# Editing a nanobody against a barstar family protein

Target, a barstar family protein from an unclassified Crossiella (possibly one domain of it): MTAVEHVVDGSELRTKRAVLQAFARALSFPDYFGANLDALYDCLTDLSWLPDGAHRLHWTHAEVLRRSDPAAFAGISEVLADAVAANPRLTVQVSA

Starting nanobody (VHH): QVQLVETGGGLVQPGGSLKLSCAASGSTSNILFMGWYRQAPGKQRELVATMIRAIIVISEDSVKGRFTISRDNAKNTVYLQMNSLKPEDTAVYYCNAFVVRGGAEDYWGQGTQVTVSS

Computed backbone of the complex, before any changes:
Amino acid sequence: MTAVEHVVDGSELRTKRAVLQAFARALSFPDYFGANLDALYDCLTDLSWLPDGAHRLHWTHAEVLRRSDPAAFAGISEVLADAVAANPRLTVQVSA
Amino acid sequence: QVQLVETGGGLVQPGGSLKLSCAASGSTSNILFMGWYRQAPGKQRELVATMIRAIIVISEDSVKGRFTISRDNAKNTVYLQMNSLKPEDTAVYYCNAFVVRGGAEDYWGQGTQVTVSS
Repeated sequence: MTAVEHVVDGSELRTKRAVLQAFARALSFPDYFGANLDALYDCLTDLSWLPDGAHRLHWTHAEVLRRSDPAAFAGISEVLADAVAANPRLTVQVSA
Repeated sequence: QVQLVETGGGLVQPGGSLKLSCAASGSTSNILFMGWYRQAPGKQRELVATMIRAIIVISEDSVKGRFTISRDNAKNTVYLQMNSLKPEDTAVYYCNAFVVRGGAEDYWGQGTQVTVSS
């Protein structure tokens, strides 16, 4: 009931880098975030800089990336699933 | 190398329910997404709902609250529970598996007809 929501509007995010940078802004990733998939996994499985408790990442219009860069969409999706499985503080919602 | 077998389509009255099933076989360990698309006459195939690794759900806004996707991991089977069906839900429903091994590939079932009419 009390998860903090972090929204990424994907409606104009057409590249891996653009989506990763939007995630970094929405979840306040540390300045050393390198905008790559390994760094994304590390940050998503950490989240120690965020308030205690549960956090939900909501990625809307995700079909934009799936259309423009399907390999990036697959890679990001795989990291999201792995991170949710590894970090009980994190949930993810993806909308087309 | 992934085979998808759909069941559960049919004729139903408006407001009714159907449950679709899709069983995957073959090289299933590399399936990243598994879910459902539909194609109505004269329209393009559109996403209905899919699951990322049986954990994260993506669905189309027009079916939210009415359709529920679920998965039985032991059977490599994905289900689509369709409630409150409307005539505009009439379409061929296709099971889809998206596989990332050796490149991104979509696999499709044969399709199952869902018809909503009085």

The site combines a helical face of the target, including R66, F73, A74, S77, E78 and A81, with a strand carrying V92 and V94. The nanobody initially meets the helical face with L32, F33, Y37, I52 and R53, and the strand with I56 and I58. Numbering is sequential along each chain, not by an antibody scheme.

All structures and binding outcomes here are computed, not measured. Each design is made from and compared with the baseline, the best design so far.

## Design 1

Q: The binder's F33, in CDR1, rests against target F73 and S77. What does F33H do?

A: Computed binding is essentially unchanged, so F33 stays. Histidine keeps the contact with F73 and trades S77 for R66. Either flat ring seems adequate beside the target's phenylalanine.

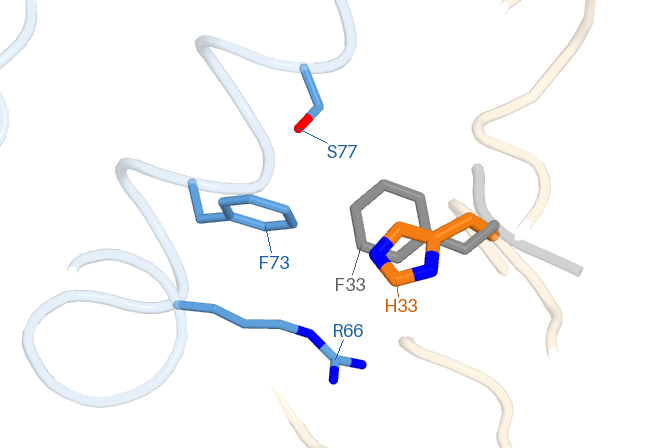
F33H near target R66, F73 and S77, with the old side chain gray, the new one orange and target residues blue. Here and below, any dashes link polar atoms that lie close in one sampled model; the discussion ignores those that don't recur across predictions.

## Design 2

Q: S59, in CDR2, grazes target V94 and A96. How does S59I fare?

A: It ranks level with the baseline and is set aside. Isoleucine only brushes target V94, S95 and A96, although the binder's I58 gains contact with S95. Position 59 probably lies too far out to bury a hydrophobic group.

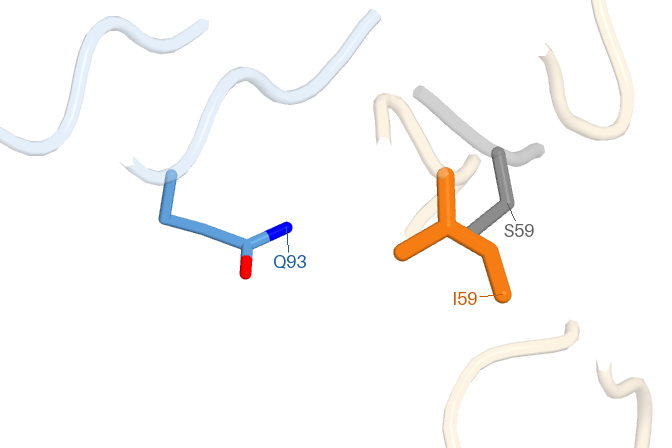
S59I, shown with target Q93.

## Design 3

Q: L32, in CDR1, lies against target A74 and E78. What follows from L32I?

A: Predicted affinity holds steady, and leucine remains. Isoleucine meets the same two residues more lightly, which suggests that a close fit here matters little.

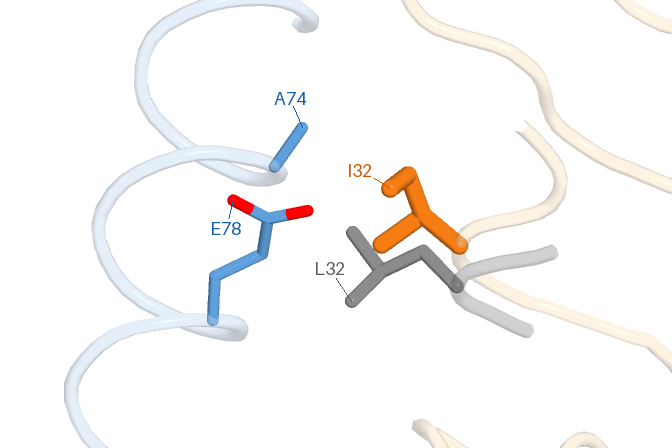
L32I beside target A74 and E78.

## Design 4

Q: Again starting from S59, in faint contact with target V94 and A96, what is the effect of S59M?

A: The edit is computed to be neutral and is dropped. Methionine skims target V94, S95 and A96, while the binder's Y37 settles against R66 and its I58 against S95. Even a long, flexible side chain apparently finds little to grip.

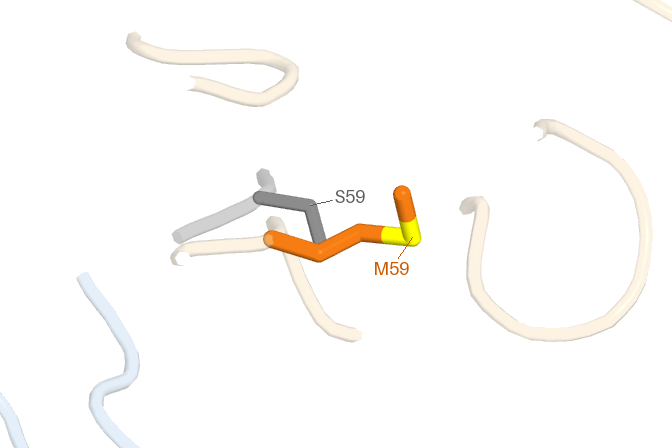
S59M, with no target residue close enough to draw.

## Design 5

Q: R53, in CDR2, touches target E78 and A81 and forms a salt bridge with E78. How does R53I compare?

A: It is expected to reduce affinity, so arginine stays. The complex can no longer be modelled with confidence, leaving the new contacts unknown. Losing a positive charge beside an acidic patch is a plausible cause.

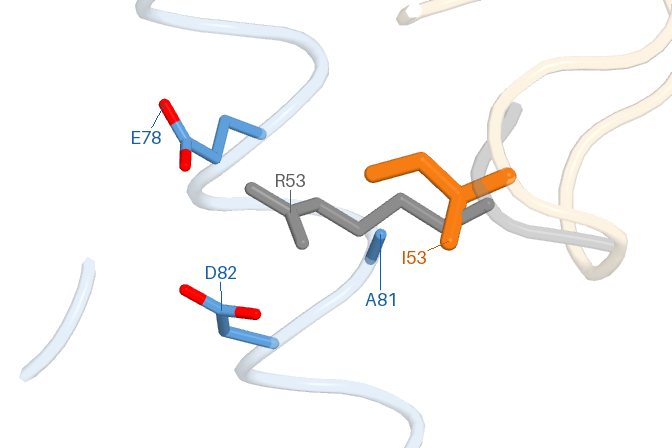
R53I near target E78, A81 and D82.

## Design 6

Q: V100, in CDR3, makes a glancing contact with target A74. What happens with V100A?

A: Computed binding goes up, and this becomes the baseline. Alanine has no consistent contact with the target, but CDR2 changes its grip. The binder's I52 gains target E78, I55 gains L80 and V57 gains V94, while I56 loses L80 and A81 and I58 loses its packing against V94. The benefit may be indirect, with the smaller residue letting the binder settle differently.

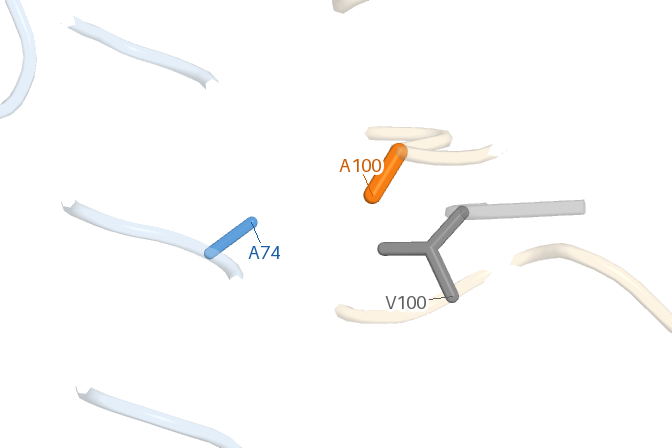
V100A near target A74.

## Design 7

Q: V57, in CDR2, now sits against target F73 and V94. What does V57I bring?

A: Predicted binding hardly moves, and valine is retained. Isoleucine touches the same pair, while the binder's Y37 loses a hydrogen bond to target E63 and its A104 loses contact with P70. Valine seems to cover this hydrophobic patch well enough.

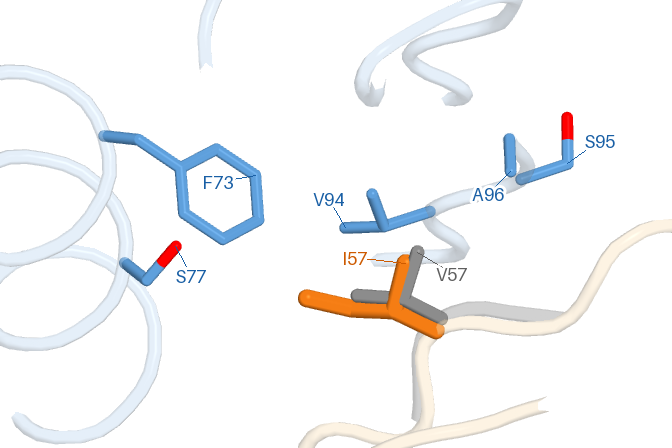
V57I among target F73, S77, V94, S95 and A96.

## Design 8

Q: I56, in CDR2, now only brushes target V94. How does I56Y fare?

A: This design is predicted to bind more weakly and is discarded. Y56 makes a backbone hydrogen bond with target V94, and the binder's F33 gains contact with R66. These added contacts do not explain the decline.

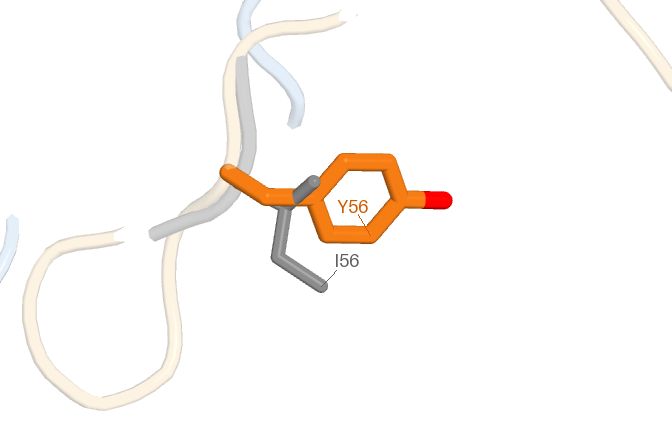
I56Y, with no target residue within drawing range.

## Design 9

Q: I58, in CDR2, forms backbone hydrogen bonds with target V94 and A96. What follows from I58T?

A: The edit is expected to enhance affinity and is carried forward. In this model T58 keeps the backbone bond to A96. The binder's T50 and I52 gain target F73 and its F33 gains R66, while its A104 loses P70. Threonine is branched like isoleucine and suits a strand, so it may preserve the backbone pairing while exposing less hydrophobic surface.

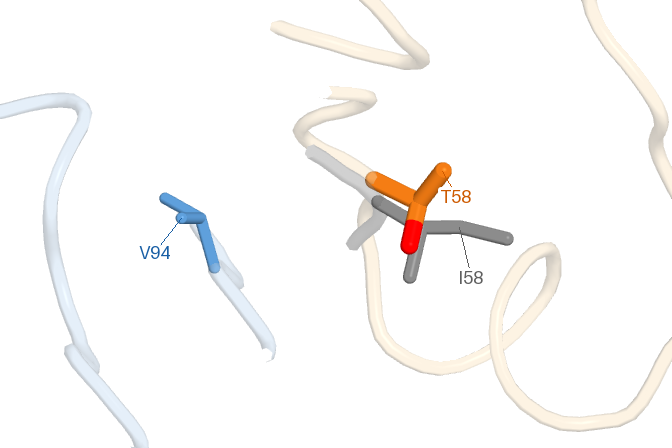
I58T beside target V94.

## Design 10

Q: A104, in CDR3, has no persistent target contact in this baseline. What is the effect of A104I?

A: Computed binding drops sharply, so alanine stays. Isoleucine finds no lasting partner either. The binder's T50 and I52 lose target F73 and its I55 loses S77. In exchange, Y37 meets target E63, I55 meets V92 and R53 forms a salt bridge with E78. The extra bulk may disturb CDR3 and shift how the whole binder sits.

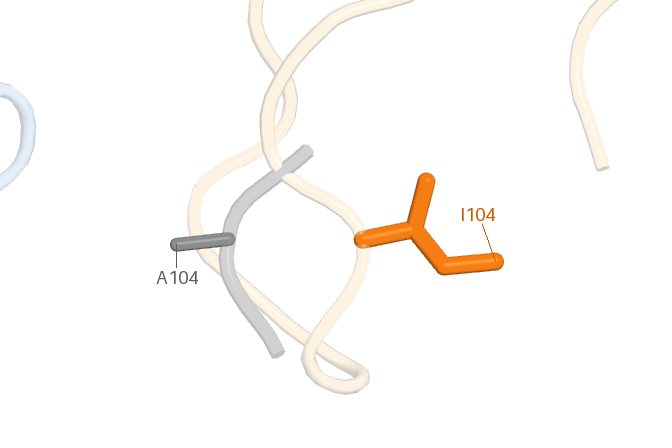
A104I, with the old binder laid onto the new pose and no target residue near enough to draw.

## Design 11

Q: F98, in CDR3, leans on target P70. How does F98L compare?

A: It ranks higher and becomes the baseline. Leucine keeps the contact with P70. The binder's A104 regains target P70, F33 gains S77 and I55 gains V92, while L32 loosens from A74, F33 from R66 and T50 from F73. A smaller hydrophobic side chain may let CDR3 sit closer to the helix.

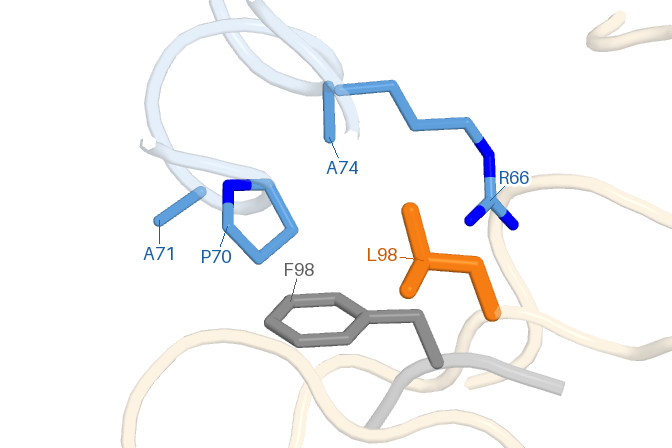
F98L near target R66, P70, A71 and A74.

## Design 12

Q: I52, in CDR2, lies against target E78. What does I52A do?

A: It is predicted to bind much more weakly and is not kept. Alanine makes no dependable contact. The binder's R53 loses target A81 and its I55 loses V92, though its L32 regains A74. Position 52 probably needs enough bulk to reach the helix and support the neighboring loop.

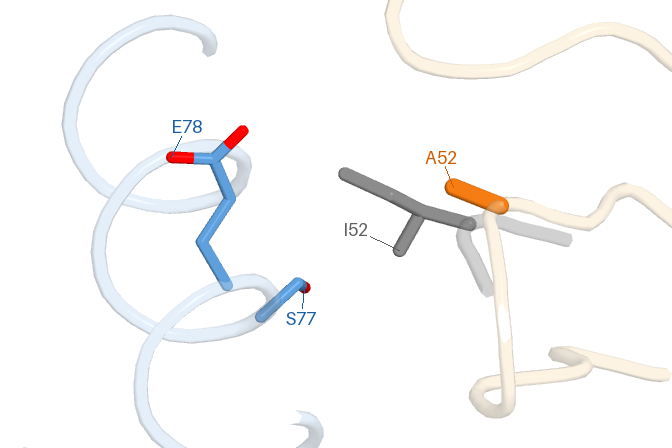
I52A near target S77 and E78.

## Design 13

Q: With I52 still against target E78, what happens with I52L?

A: The edit is computed to be favorable and joins the baseline. Leucine also meets E78, and the binder's L98 gains contact with target R66. Leucine has the same size as isoleucine but branches farther from the backbone, which may fit the helix surface better.

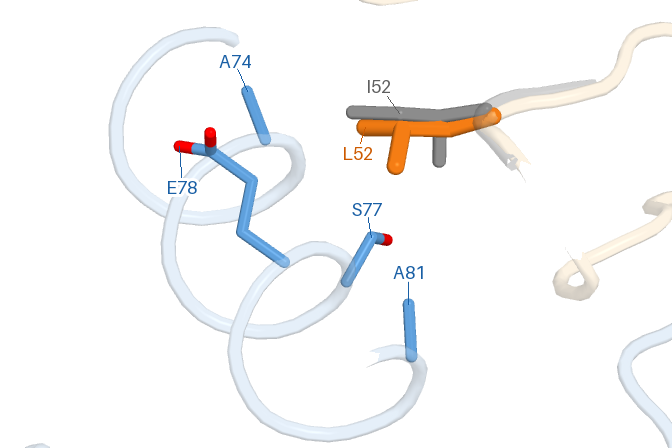
L52 replacing I52 beside target A74, S77, E78 and A81.

## Design 14

Q: L52 now holds the contact with target E78. How does L52T fare?

A: It ranks far lower, so leucine stays. Threonine loses E78 and only grazes target A81. The binder's R53 also loses A81, and its A104 loses A71. As with alanine, a short side chain seems unable to fill the space, and a hydroxyl group does not compensate.

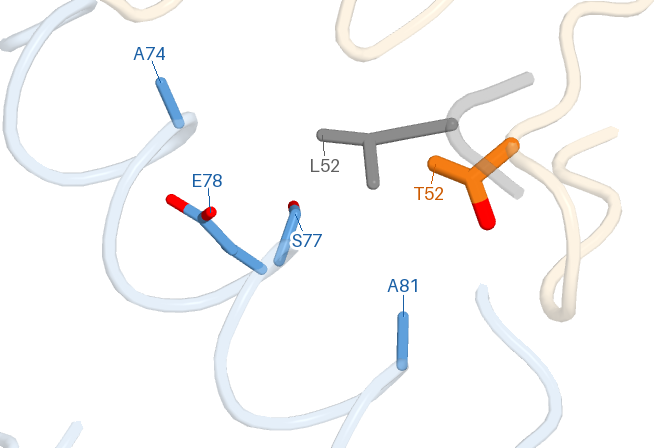
L52T near target A74, S77, E78 and A81.

## Design 15

Q: In this baseline, R53 touches target A81 and forms its salt bridge with D82. What follows from R53H?

A: Computed binding goes down, and arginine is retained. Histidine keeps A81 but loses the salt bridge, while the binder's L52 gains target S77. Histidine is shorter and mostly uncharged at neutral pH, so both substitutions here point to a need for a long, positive side chain.

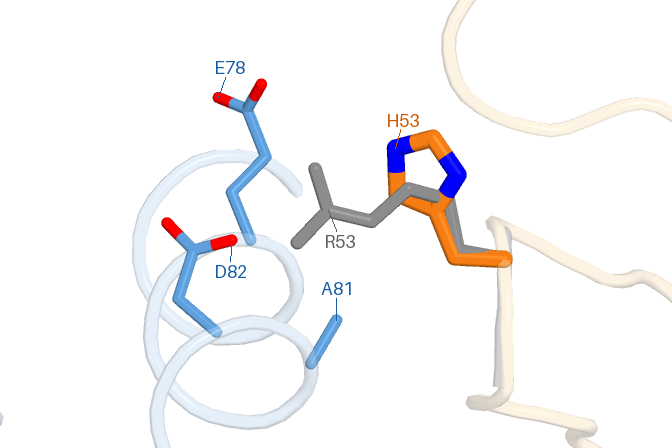
R53H near target E78, A81 and D82.

## Design 16

Q: L32 now only skims target A74 and E78. What is the effect of L32V?

A: Predicted affinity stays about where it was, and the baseline stands. Valine sits more firmly against both residues, and the binder's L52 gains target S77. Closer contact at this apparently peripheral spot earns little.

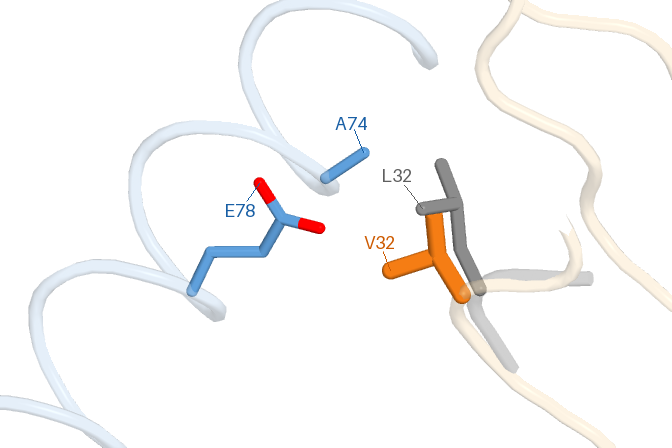
L32V beside target A74 and E78.

## Design 17

Q: L32 still touches target A74 and E78 lightly. How does L32I compare in the current baseline?

A: As in design 3, it is computed to be neutral and is left out. This time isoleucine fits more snugly against both residues, and the binder's L52 gains target S77. Leucine, valine and isoleucine appear interchangeable here.

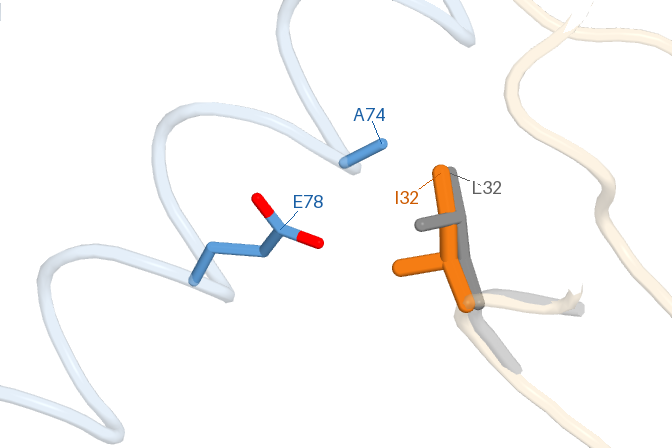
L32I in the current baseline, with target A74 and E78.

## Design 18

Q: L52 rests on target E78. What does L52F bring?

A: It ranks alongside the baseline, which keeps leucine. Phenylalanine spreads over target S77, E78 and A81, and the binder's L98 gains F73. There seems to be room for a ring, but the wider contact gives no clear predicted gain.

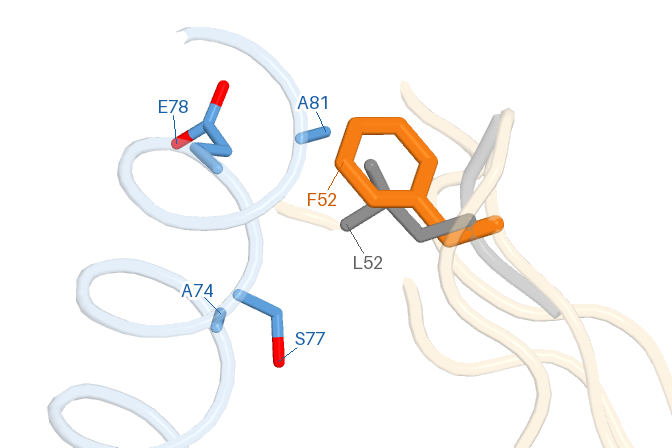
L52F among target A74, S77, E78 and A81.

## What this target wants

The best design is design 13, carrying I52L + I58T + F98L + V100A. It ranks far higher than the starting nanobody, and its interface is modelled with confidence.

Final sequence: QVQLVETGGGLVQPGGSLKLSCAASGSTSNILFMGWYRQAPGKQRELVATMLRAIIVTSEDSVKGRFTISRDNAKNTVYLQMNSLKPEDTAVYYCNALVARGGAEDYWGQGTQVTVSS

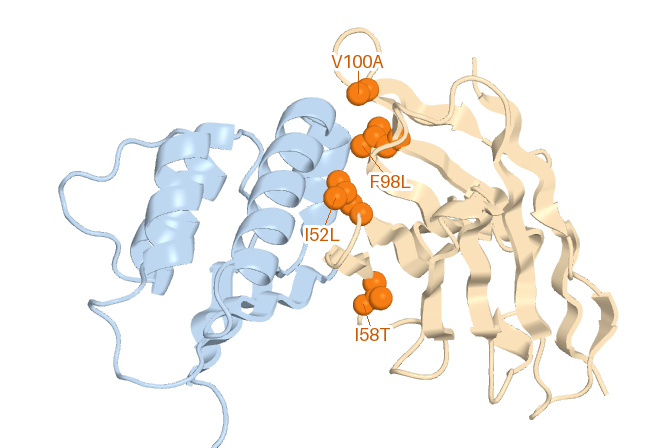
The final complex, with the target pale blue, the binder pale orange and side chains that differ from the start as orange spheres.

Along the target's helical face, the predictions favor a sizable hydrophobic residue at binder position 52, with leucine or phenylalanine against E78. They also favor arginine at 53, within reach of the acidic E78 and D82. A ring at 33 meets target F73, while the binder's I55 covers L80, A81 and V92.

At the target's strand, valine suffices at binder position 57, and threonine is preferred to isoleucine at 58, whose backbone bonds to V94 and A96 in the final model. Target R66 takes hydrogen bonds from the binder's Y37 and N96 and a salt bridge from its D106. The binder's Y37 and L47 also meet target E63, and its E60 bonds to H58 and S95. These supporting residues were never edited, so their importance is inferred from structure alone.

In CDR3, the predictions favor the smaller option tried at each position: leucine at 98, and alanine at 100 and at 104, which lies against target P70 and A71. They argue against short residues at 52, loss of the charge at 53, tyrosine at 56 and isoleucine at 104. The hydrophobic swaps at 32 and 59 make little computed difference, and added contacts alone are a poor guide to predicted affinity.